The starting design is a 66-residue minibinder that lays its second and third helices against a thioredoxin family protein from Pseudomonadota. The structures and effects described here are computed, with each design judged at its predicted interface, and none is measured.

The target sequence is: MPLKQFLSTPLLVLFLWSYAGVANAAELLVVEQPNCPYCDRFHAEIAPAYPNTVEGRRAPLRIVQLGDPIENIKPATVTPTFILVDNNQEVDRLVGYPGDDYFWFLIGEMLQKLPQ

The starting binder is: MSRFVRLLERNADFIIDLMIRRGLSSSDVHNLFFAIEGTLGPELAREFEEFTGRFIREFARRRRQQ

This is the structural model for those sequences.
């Protein structure tokens, strides 16, 4: 009677390797509040296209309400405020919405501060 | 153009150079100007915003040359 061999521990190593391969993306926090005209402008002019841009894929948006605590982040006092976060650390922020053209320029420059 | 904005334009080269020497980024410049704009009346704020747009472009250009 031939002996049957079993597959060994390589399957366990492959499983652990795939679990460990997920890294957090940077995020662009948008601090908002109700009745905020500049927040409304951002949502009209930028937000619909943002997820489909290089910038948006690099740092996906996350909406935060004014006054909500954010771990390791100094509170904003102006809405909207845009806070670039990487590894739970603030990298940079824009206080106030600068308009369509300057928003893309400034966010693009902020993203260059991220590690490769 | 207001006296305030004319004064800023006349001193723009000096101010840009100072900000670059102090290691400011374009976002730092934006945040400062946004705070100033909030203290102005609507006519002066609009004029100031036009100036800051030109200023930040030149600031970024010179910063890249450093």
């Amino acid at each position: 009677m031939p002996l049957k061999q079993f597959l060994s521990t390589p399957l366990l190593v492959l499983f652990l390797w795939s679990y460990a391969g997920v890294a957090n993306a940077a995020e662009l926090l948008v601090v908002e509040q109700p009745n905020c005209p500049y927040c409304d402008r951002f949502h009209a002019e930028i937000a619909p296209a943002y997820p489909n841009t290089v910038e948006g894929r690099r740092a996906p948006l996350r909406i935060v309400q004014l006054g909500d605590p954010i771990e390791n982040i100094k509170p904003a006092t102006v809405t909207p405020t845009f806070i670039l976060v990487d590894n739970n650390q603030e990298v940079d922020r824009l206080v106030g919405y600068p308009g369509d053209d300057y928003f893309w320029f400034l966010i693009g420059e902020m993203l260059q501060k991220l590690p490769q | 153009m207001s006296r305030f904005v004319r004064l800023l334009e006349r001193n723009a080269d000096f101010i840009i150079d100072l900000m670059i020497r102090r290691g400011l980024s374009s976002s730092d410049v934006h945040n400062l100007f946004f705070a100033i704009e909030g203290t102005l009346g609507p006519e002066l704020a609009r004029e100031f915003e036009e100036f800051t747009g030109r200023f930040i472009r030149e600031f970024a250009r010179r910063r890249r040359q450093q």

Along helix 2, the binder's H30 and N31 hydrogen bond to the target backbone, H30 at V95 and G96, and N31 at R93 and V95. H30 also rests against the target's L94, P98 and L106, while the binder's F34 covers V95 and G96. Nearby, the binder's S25, S26 and S27 hydrogen bond to the target's K113, E109 and D92, respectively.

Helix 3 faces a target helix. The binder's G53 and R57 meet the target's Y102, A60 sits on F105, and R63 forms a salt bridge with E109. Each variant is built on the best design so far, which we call the parent. Replacement positions always refer to the binder.

We begin with S to F at position 26 and H to I at position 30. Benchmarked against the parent, this variant ranks far lower for predicted binding. No reliable pose emerges, so there are no new contacts to read. Neither new side chain can hydrogen bond as the old ones do, S26 to the target's E109 and H30 to its backbone, and either loss could matter.

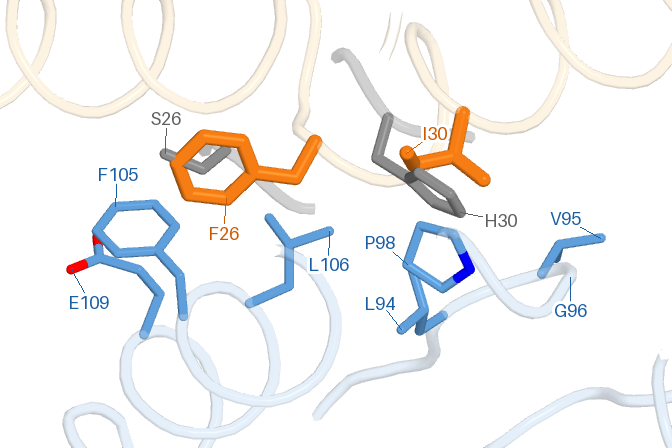
H to I at position 30 and S to F at position 26, with old side chains in gray, new ones in orange, and target residues including L94, V95, F105 and E109 in blue. The close-ups each come from a single predicted structure, whose polar contacts are dashed; the discussion ignores those that don't recur across predictions.

Next come N to H at position 31 and A to V at position 60. Next to the parent, this variant is predicted to bind worse. Histidine keeps the bond to the target's V95 backbone but loses the one to R93, while valine sits on F105 as alanine does. The binder gains contacts with the target's Y38 and R41, but its serines at 25 to 27 lose their hydrogen bonds, which suggests a shift in the pose.

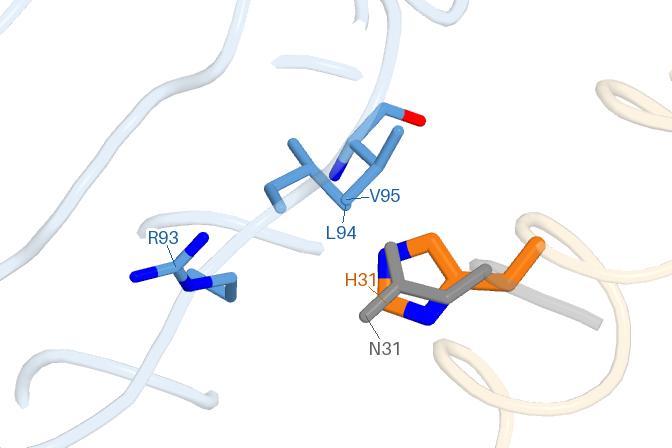
N to H at position 31, beside the target's R93, L94 and V95.

With S to A at position 26 and N to Q at position 31, predicted binding weakens sharply. Alanine gives up the target's F105 and E109 and only grazes L106. Glutamine still touches V95 but makes none of asparagine's backbone bonds, and new contacts with the target's Y38 do not make up the difference. Glutamine has the same amide one carbon farther out, so reach may matter here as much as chemistry.

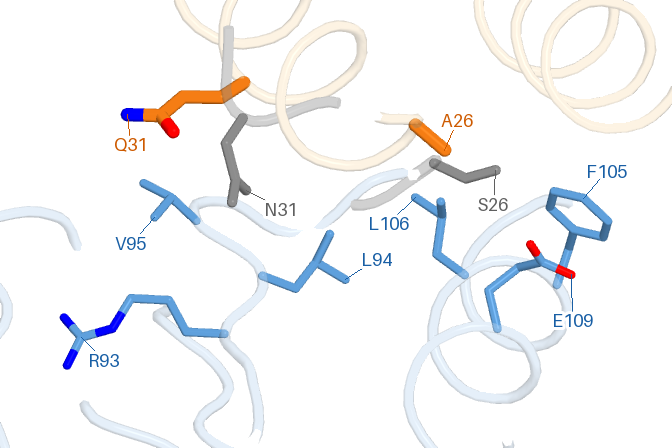
N to Q at position 31 and S to A at position 26, with the target's R93, V95, F105 and E109.

Now take N to D at position 31 and R to H at position 57. Against the parent, the variant ranks much lower for computed binding, and its placement is uncertain. Aspartate has asparagine's shape but cannot donate a hydrogen bond to a backbone carbonyl. Histidine, being shorter than arginine, may also fail to reach the target's Y102.

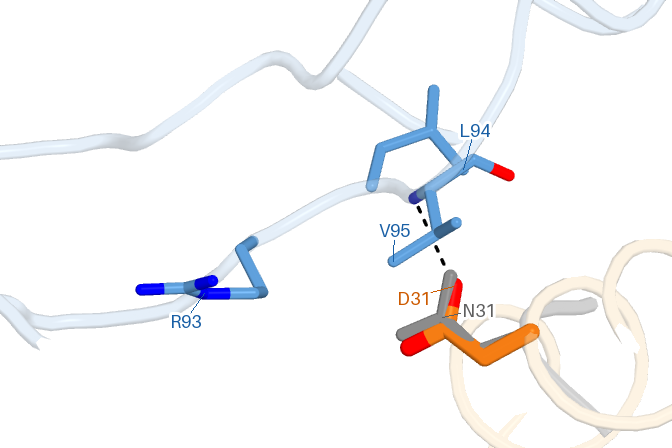
N to D at position 31, near the target's R93, L94 and V95.

Another variant has S to H at position 26 and G to F at position 53. It is expected to bind far worse than the parent, and the prediction settles on no dependable pose. In the parent, these small residues lie close to the target, S26 against F105 and G53 with its backbone bonded to Y102. A ring may be too bulky at either site.

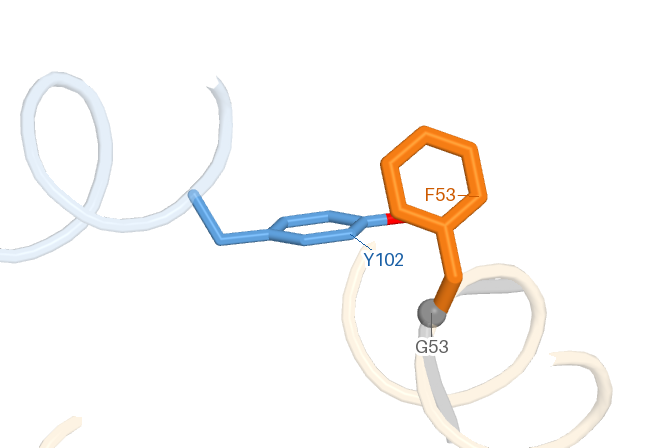
G to F at position 53 beside the target's Y102, with the variant laid onto the parent's pose.

With S to N at position 27 and H to Y at position 30, modelled binding falls steeply. Again the pose is unreliable. The parent's S27 fits between the target's D92 and M110, where asparagine would need more room. Tyrosine is aromatic like histidine, but its polar group lies farther out, plausibly out of register with the target backbone.

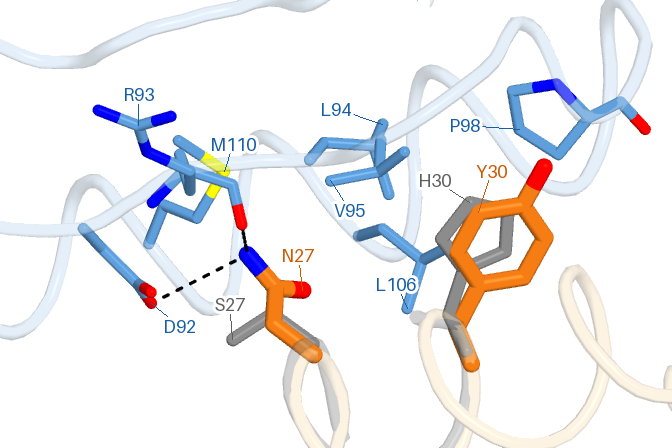
H to Y at position 30 and S to N at position 27, with the target's D92, L94, V95 and M110.

On helix 3, we have R to I at position 54 and A to Q at position 60. Benchmarked against the parent, the variant ranks lower for predicted binding. Position 54 only brushes the target's Y102, before and after. Glutamine keeps the contact with F105 and adds a hydrogen bond to E109, so the contacts do not explain the decline.

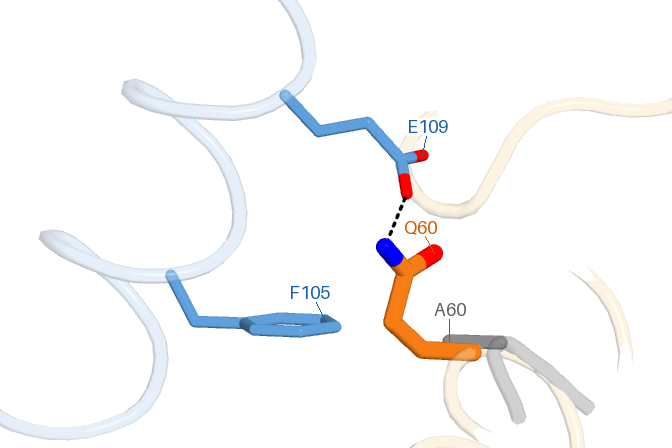
A to Q at position 60, with the target's F105 and E109.

Then come F to M at position 34 and R to K at position 54. Next to the parent, this variant is predicted to bind about equally well. Methionine makes only glancing contact with the target's V95 and G96, which phenylalanine covers, while the backbone of K54 gains a hydrogen bond to Y102. A small loss and a small gain may cancel, or neither may matter much. The parent stays as it is.

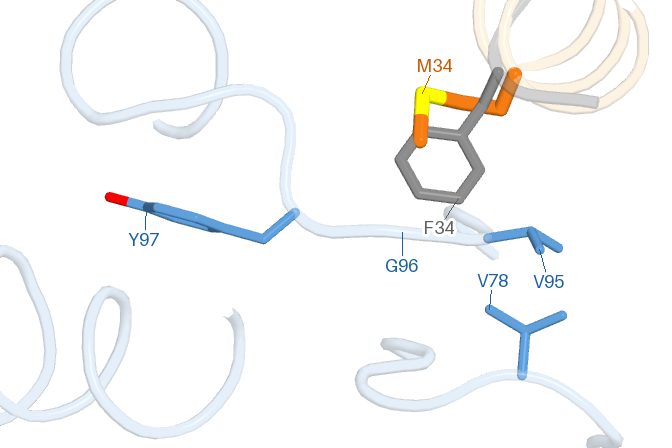
F to M at position 34, near the target's V78, V95, G96 and Y97.

With S to E at position 27 and F to Y at position 34, predicted binding weakens greatly. No trustworthy pose is found. Glutamate would put a negative charge where serine bonds to the target's D92, which already has the binder's D28 close by, so repulsion is a reasonable guess. Tyrosine also brings a hydroxyl to a largely nonpolar contact.

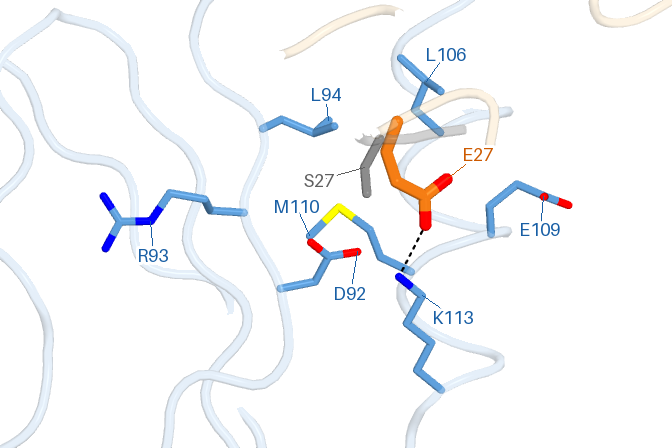
S to E at position 27, with target residues including D92, E109, M110 and K113.

Consider N to L at position 31 and F to E at position 34. The variant ranks far below the parent for computed binding, with no convincing placement on the target. Leucine is about the size of asparagine but cannot make its backbone bonds. Glutamate replaces the ring over the target's V95 and G96 with a charge, which is probably costly to bury.

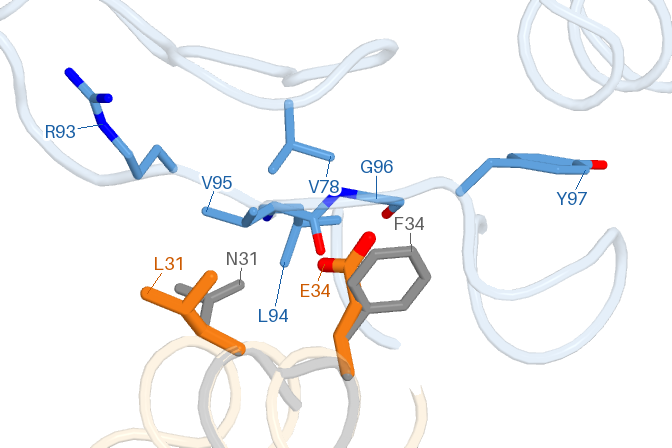
F to E at position 34 and N to L at position 31, laid onto the parent's pose near the target's V78, R93, V95 and G96.

Now we pair S to V at position 26 with A to V at position 60. This variant is expected to bind worse than the parent. V26 lies against the target's L106 and E109 but has no hydroxyl to bond with E109, and the binder's H30 loses its bond to the G96 backbone. V60 remains on F105. The added nonpolar bulk apparently fails to repay the lost polar contacts.

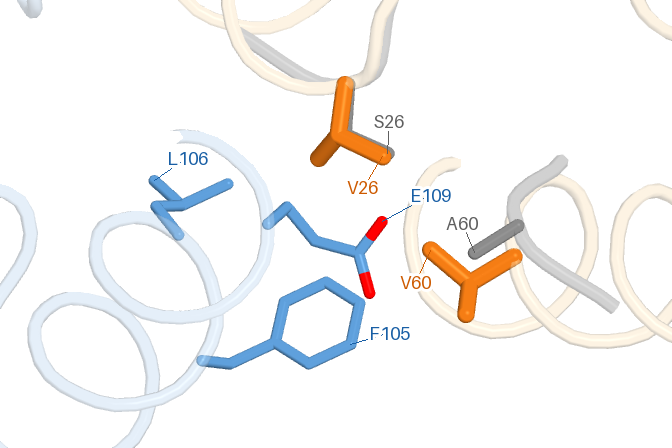
S to V at position 26 and A to V at position 60, with the target's F105, L106 and E109.

With G to P at position 53 and I to V at position 56, predicted binding improves greatly. Proline trades glycine's backbone hydrogen bond to the target's Y102 for direct packing against it. Valine also settles on Y102, whereas isoleucine only skims F105. The binder's H30 now touches Y102 and hydrogen bonds to it, though it lets go of G96 and P98, and S25 releases K113.

The likely gain is a snug enclosure for the tyrosine, built from compact side chains, although we cannot divide the credit between the replacements. Both are carried forward, and this variant becomes the parent.

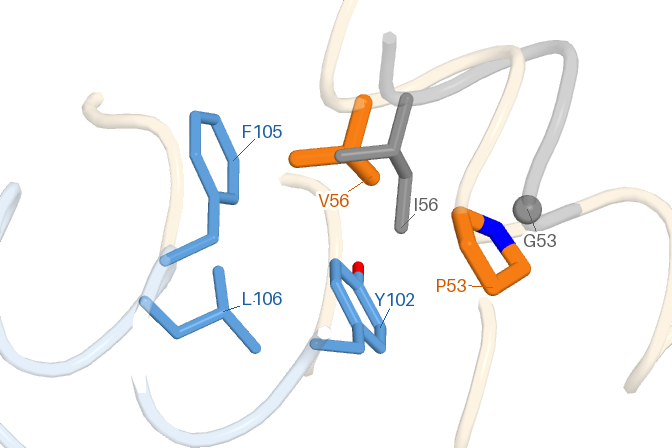
I to V at position 56 and G to P at position 53, with the target's Y102, F105 and L106.

Next are G to E at position 41 and F to L at position 48. Benchmarked against the new parent, the variant ranks higher for predicted binding. Neither position, one in a loop and the other in helix 3, has a consistent contact with the target before or after, so the contacts offer no explanation. An effect on the binder's own fold is possible. Both replacements join the parent.

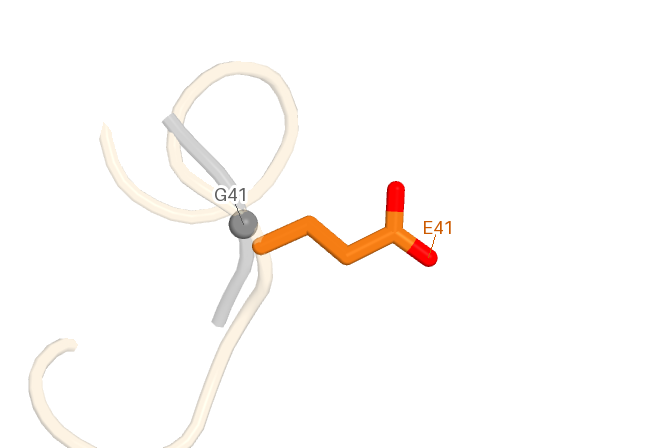
G to E at position 41, with no target residue close enough to be drawn.

We turn to F to W at position 34 and A to L at position 60. Next to the parent, this variant is predicted to bind much worse. Tryptophan keeps the target's V95 and G96 but exchanges V78, which F34 touches in this parent, for Y38. Leucine extends from F105 to E109. Meanwhile, the binder's S26 loses its bond to E109 and S27 leaves M110, though S25 and H30 regain K113 and P98. The larger side chains may nudge helix 2 out of its seat.

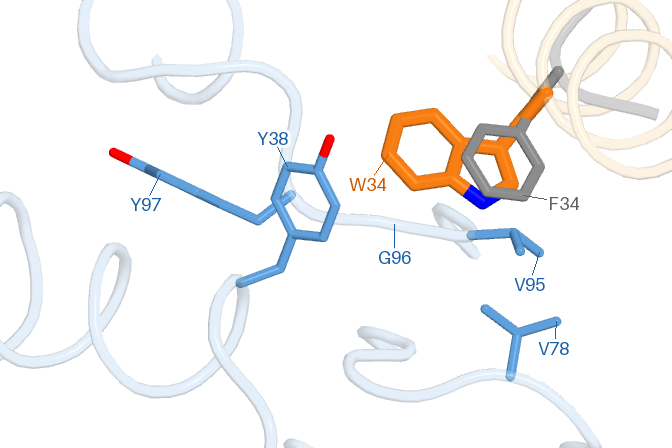
F to W at position 34, with target residues including Y38, V78, V95 and G96.

With H to I at position 30 and V to L at position 56, modelled binding drops sharply. The pose cannot be trusted. Isoleucine cannot supply histidine's bonds to the target's V95 backbone and Y102, and leucine may crowd the tyrosine where valine fits.

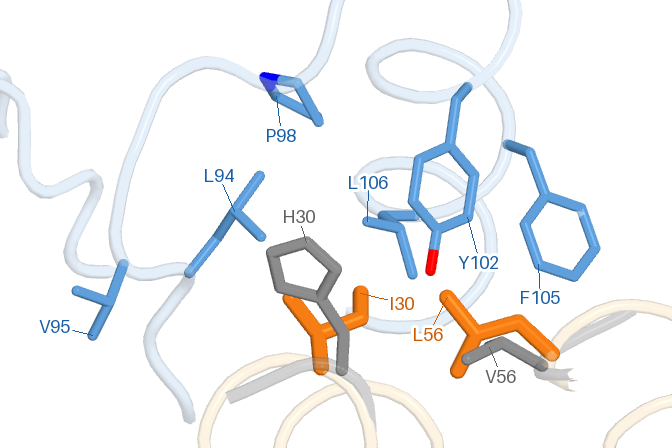
H to I at position 30 and V to L at position 56, laid onto the parent's pose near the target's L94, V95, Y102 and L106.

Near the binder's C terminus, we have R to D at position 63 and R to M at position 64. Against the parent, the variant ranks lower for computed binding. Both arginines form salt bridges with the target's E109 in the parent, and neither new residue keeps a steady hold on the target. The binder's S25 regains its bond to K113, but the lost charge pairing probably outweighs that.

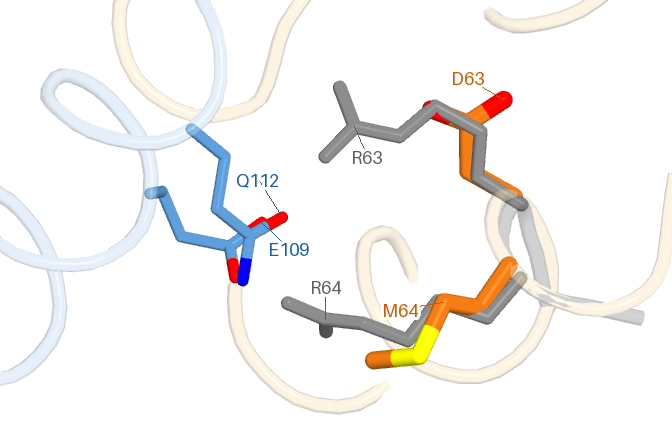
R to M at position 64 and R to D at position 63, with the target's E109 and Q112.

Now take H to F at position 30 and R to W at position 63. This variant is expected to bind far worse than the parent. Phenylalanine keeps histidine's packing against the target's L94, Y102 and L106, and adds P98, but loses the hydrogen bonds to V95 and Y102. Tryptophan gives up the salt bridge to E109 and finds no lasting contact, and the binder's A60 comes off F105. Filling the space at position 30 seems insufficient, although the change at 63 may share the blame.

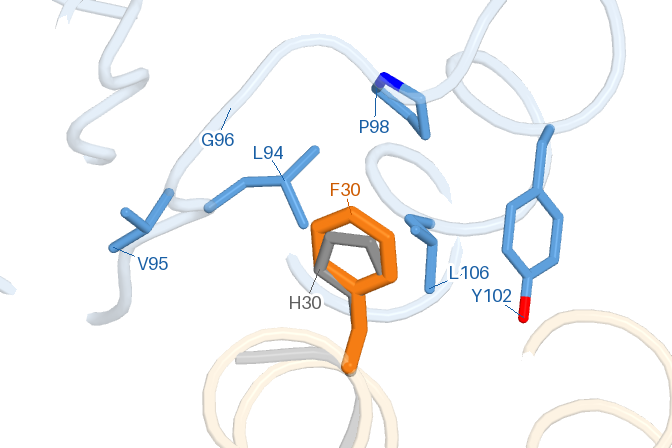
H to F at position 30, with target residues including L94, V95, P98, Y102 and L106.

The best design overall carries G to E at position 41, F to L at position 48, G to P at position 53 and I to V at position 56. It ranks far above the start for predicted binding, and its interface is modelled with confidence.

Its sequence is: MSRFVRLLERNADFIIDLMIRRGLSSSDVHNLFFAIEGTLEPELARELEEFTPRFVREFARRRRQQ

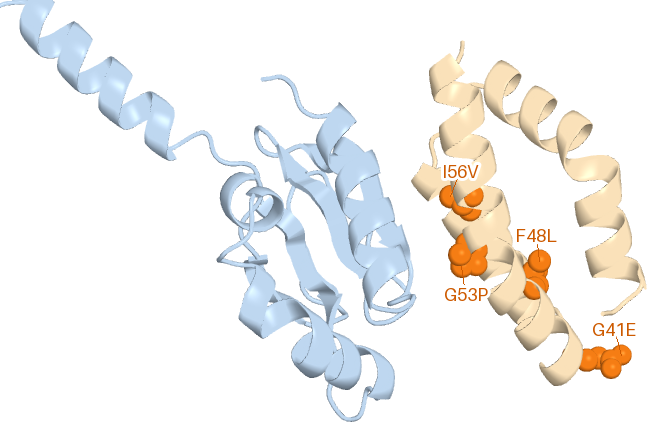
The whole final complex, with the target in pale blue, the binder in pale orange, and side chains that differ from the start as orange spheres.

So what does this target want from a binder? Because the replacements come in pairs, each preference is an inference. The predictions favor precisely sized polar side chains along the target's R93 to V95 strand: histidine at binder position 30, bonding to the V95 backbone and Y102, and asparagine at 31, bonding to the R93 and V95 backbone. Every variant that changes either is predicted to bind worse. Small serines suit 26 and 27, beside the target's E109 and D92. Position 34 favors a moderately sized nonpolar side chain over V95 and G96, with phenylalanine retained and methionine apparently tolerated.

On helix 3, the predictions favor compact proline and valine at 53 and 56 against the target's Y102, R57 and a small alanine at 60 against F105, and arginines at 63 and 64 facing E109. Away from the interface, glutamate at 41 and leucine at 48 are favored as a pair. The predictions argue against adding bulk at 26, 53 or 60, putting acidic residues at 27, 31, 34 or 63, and trading the hydrogen bonds at 30 and 31 for nonpolar contact alone.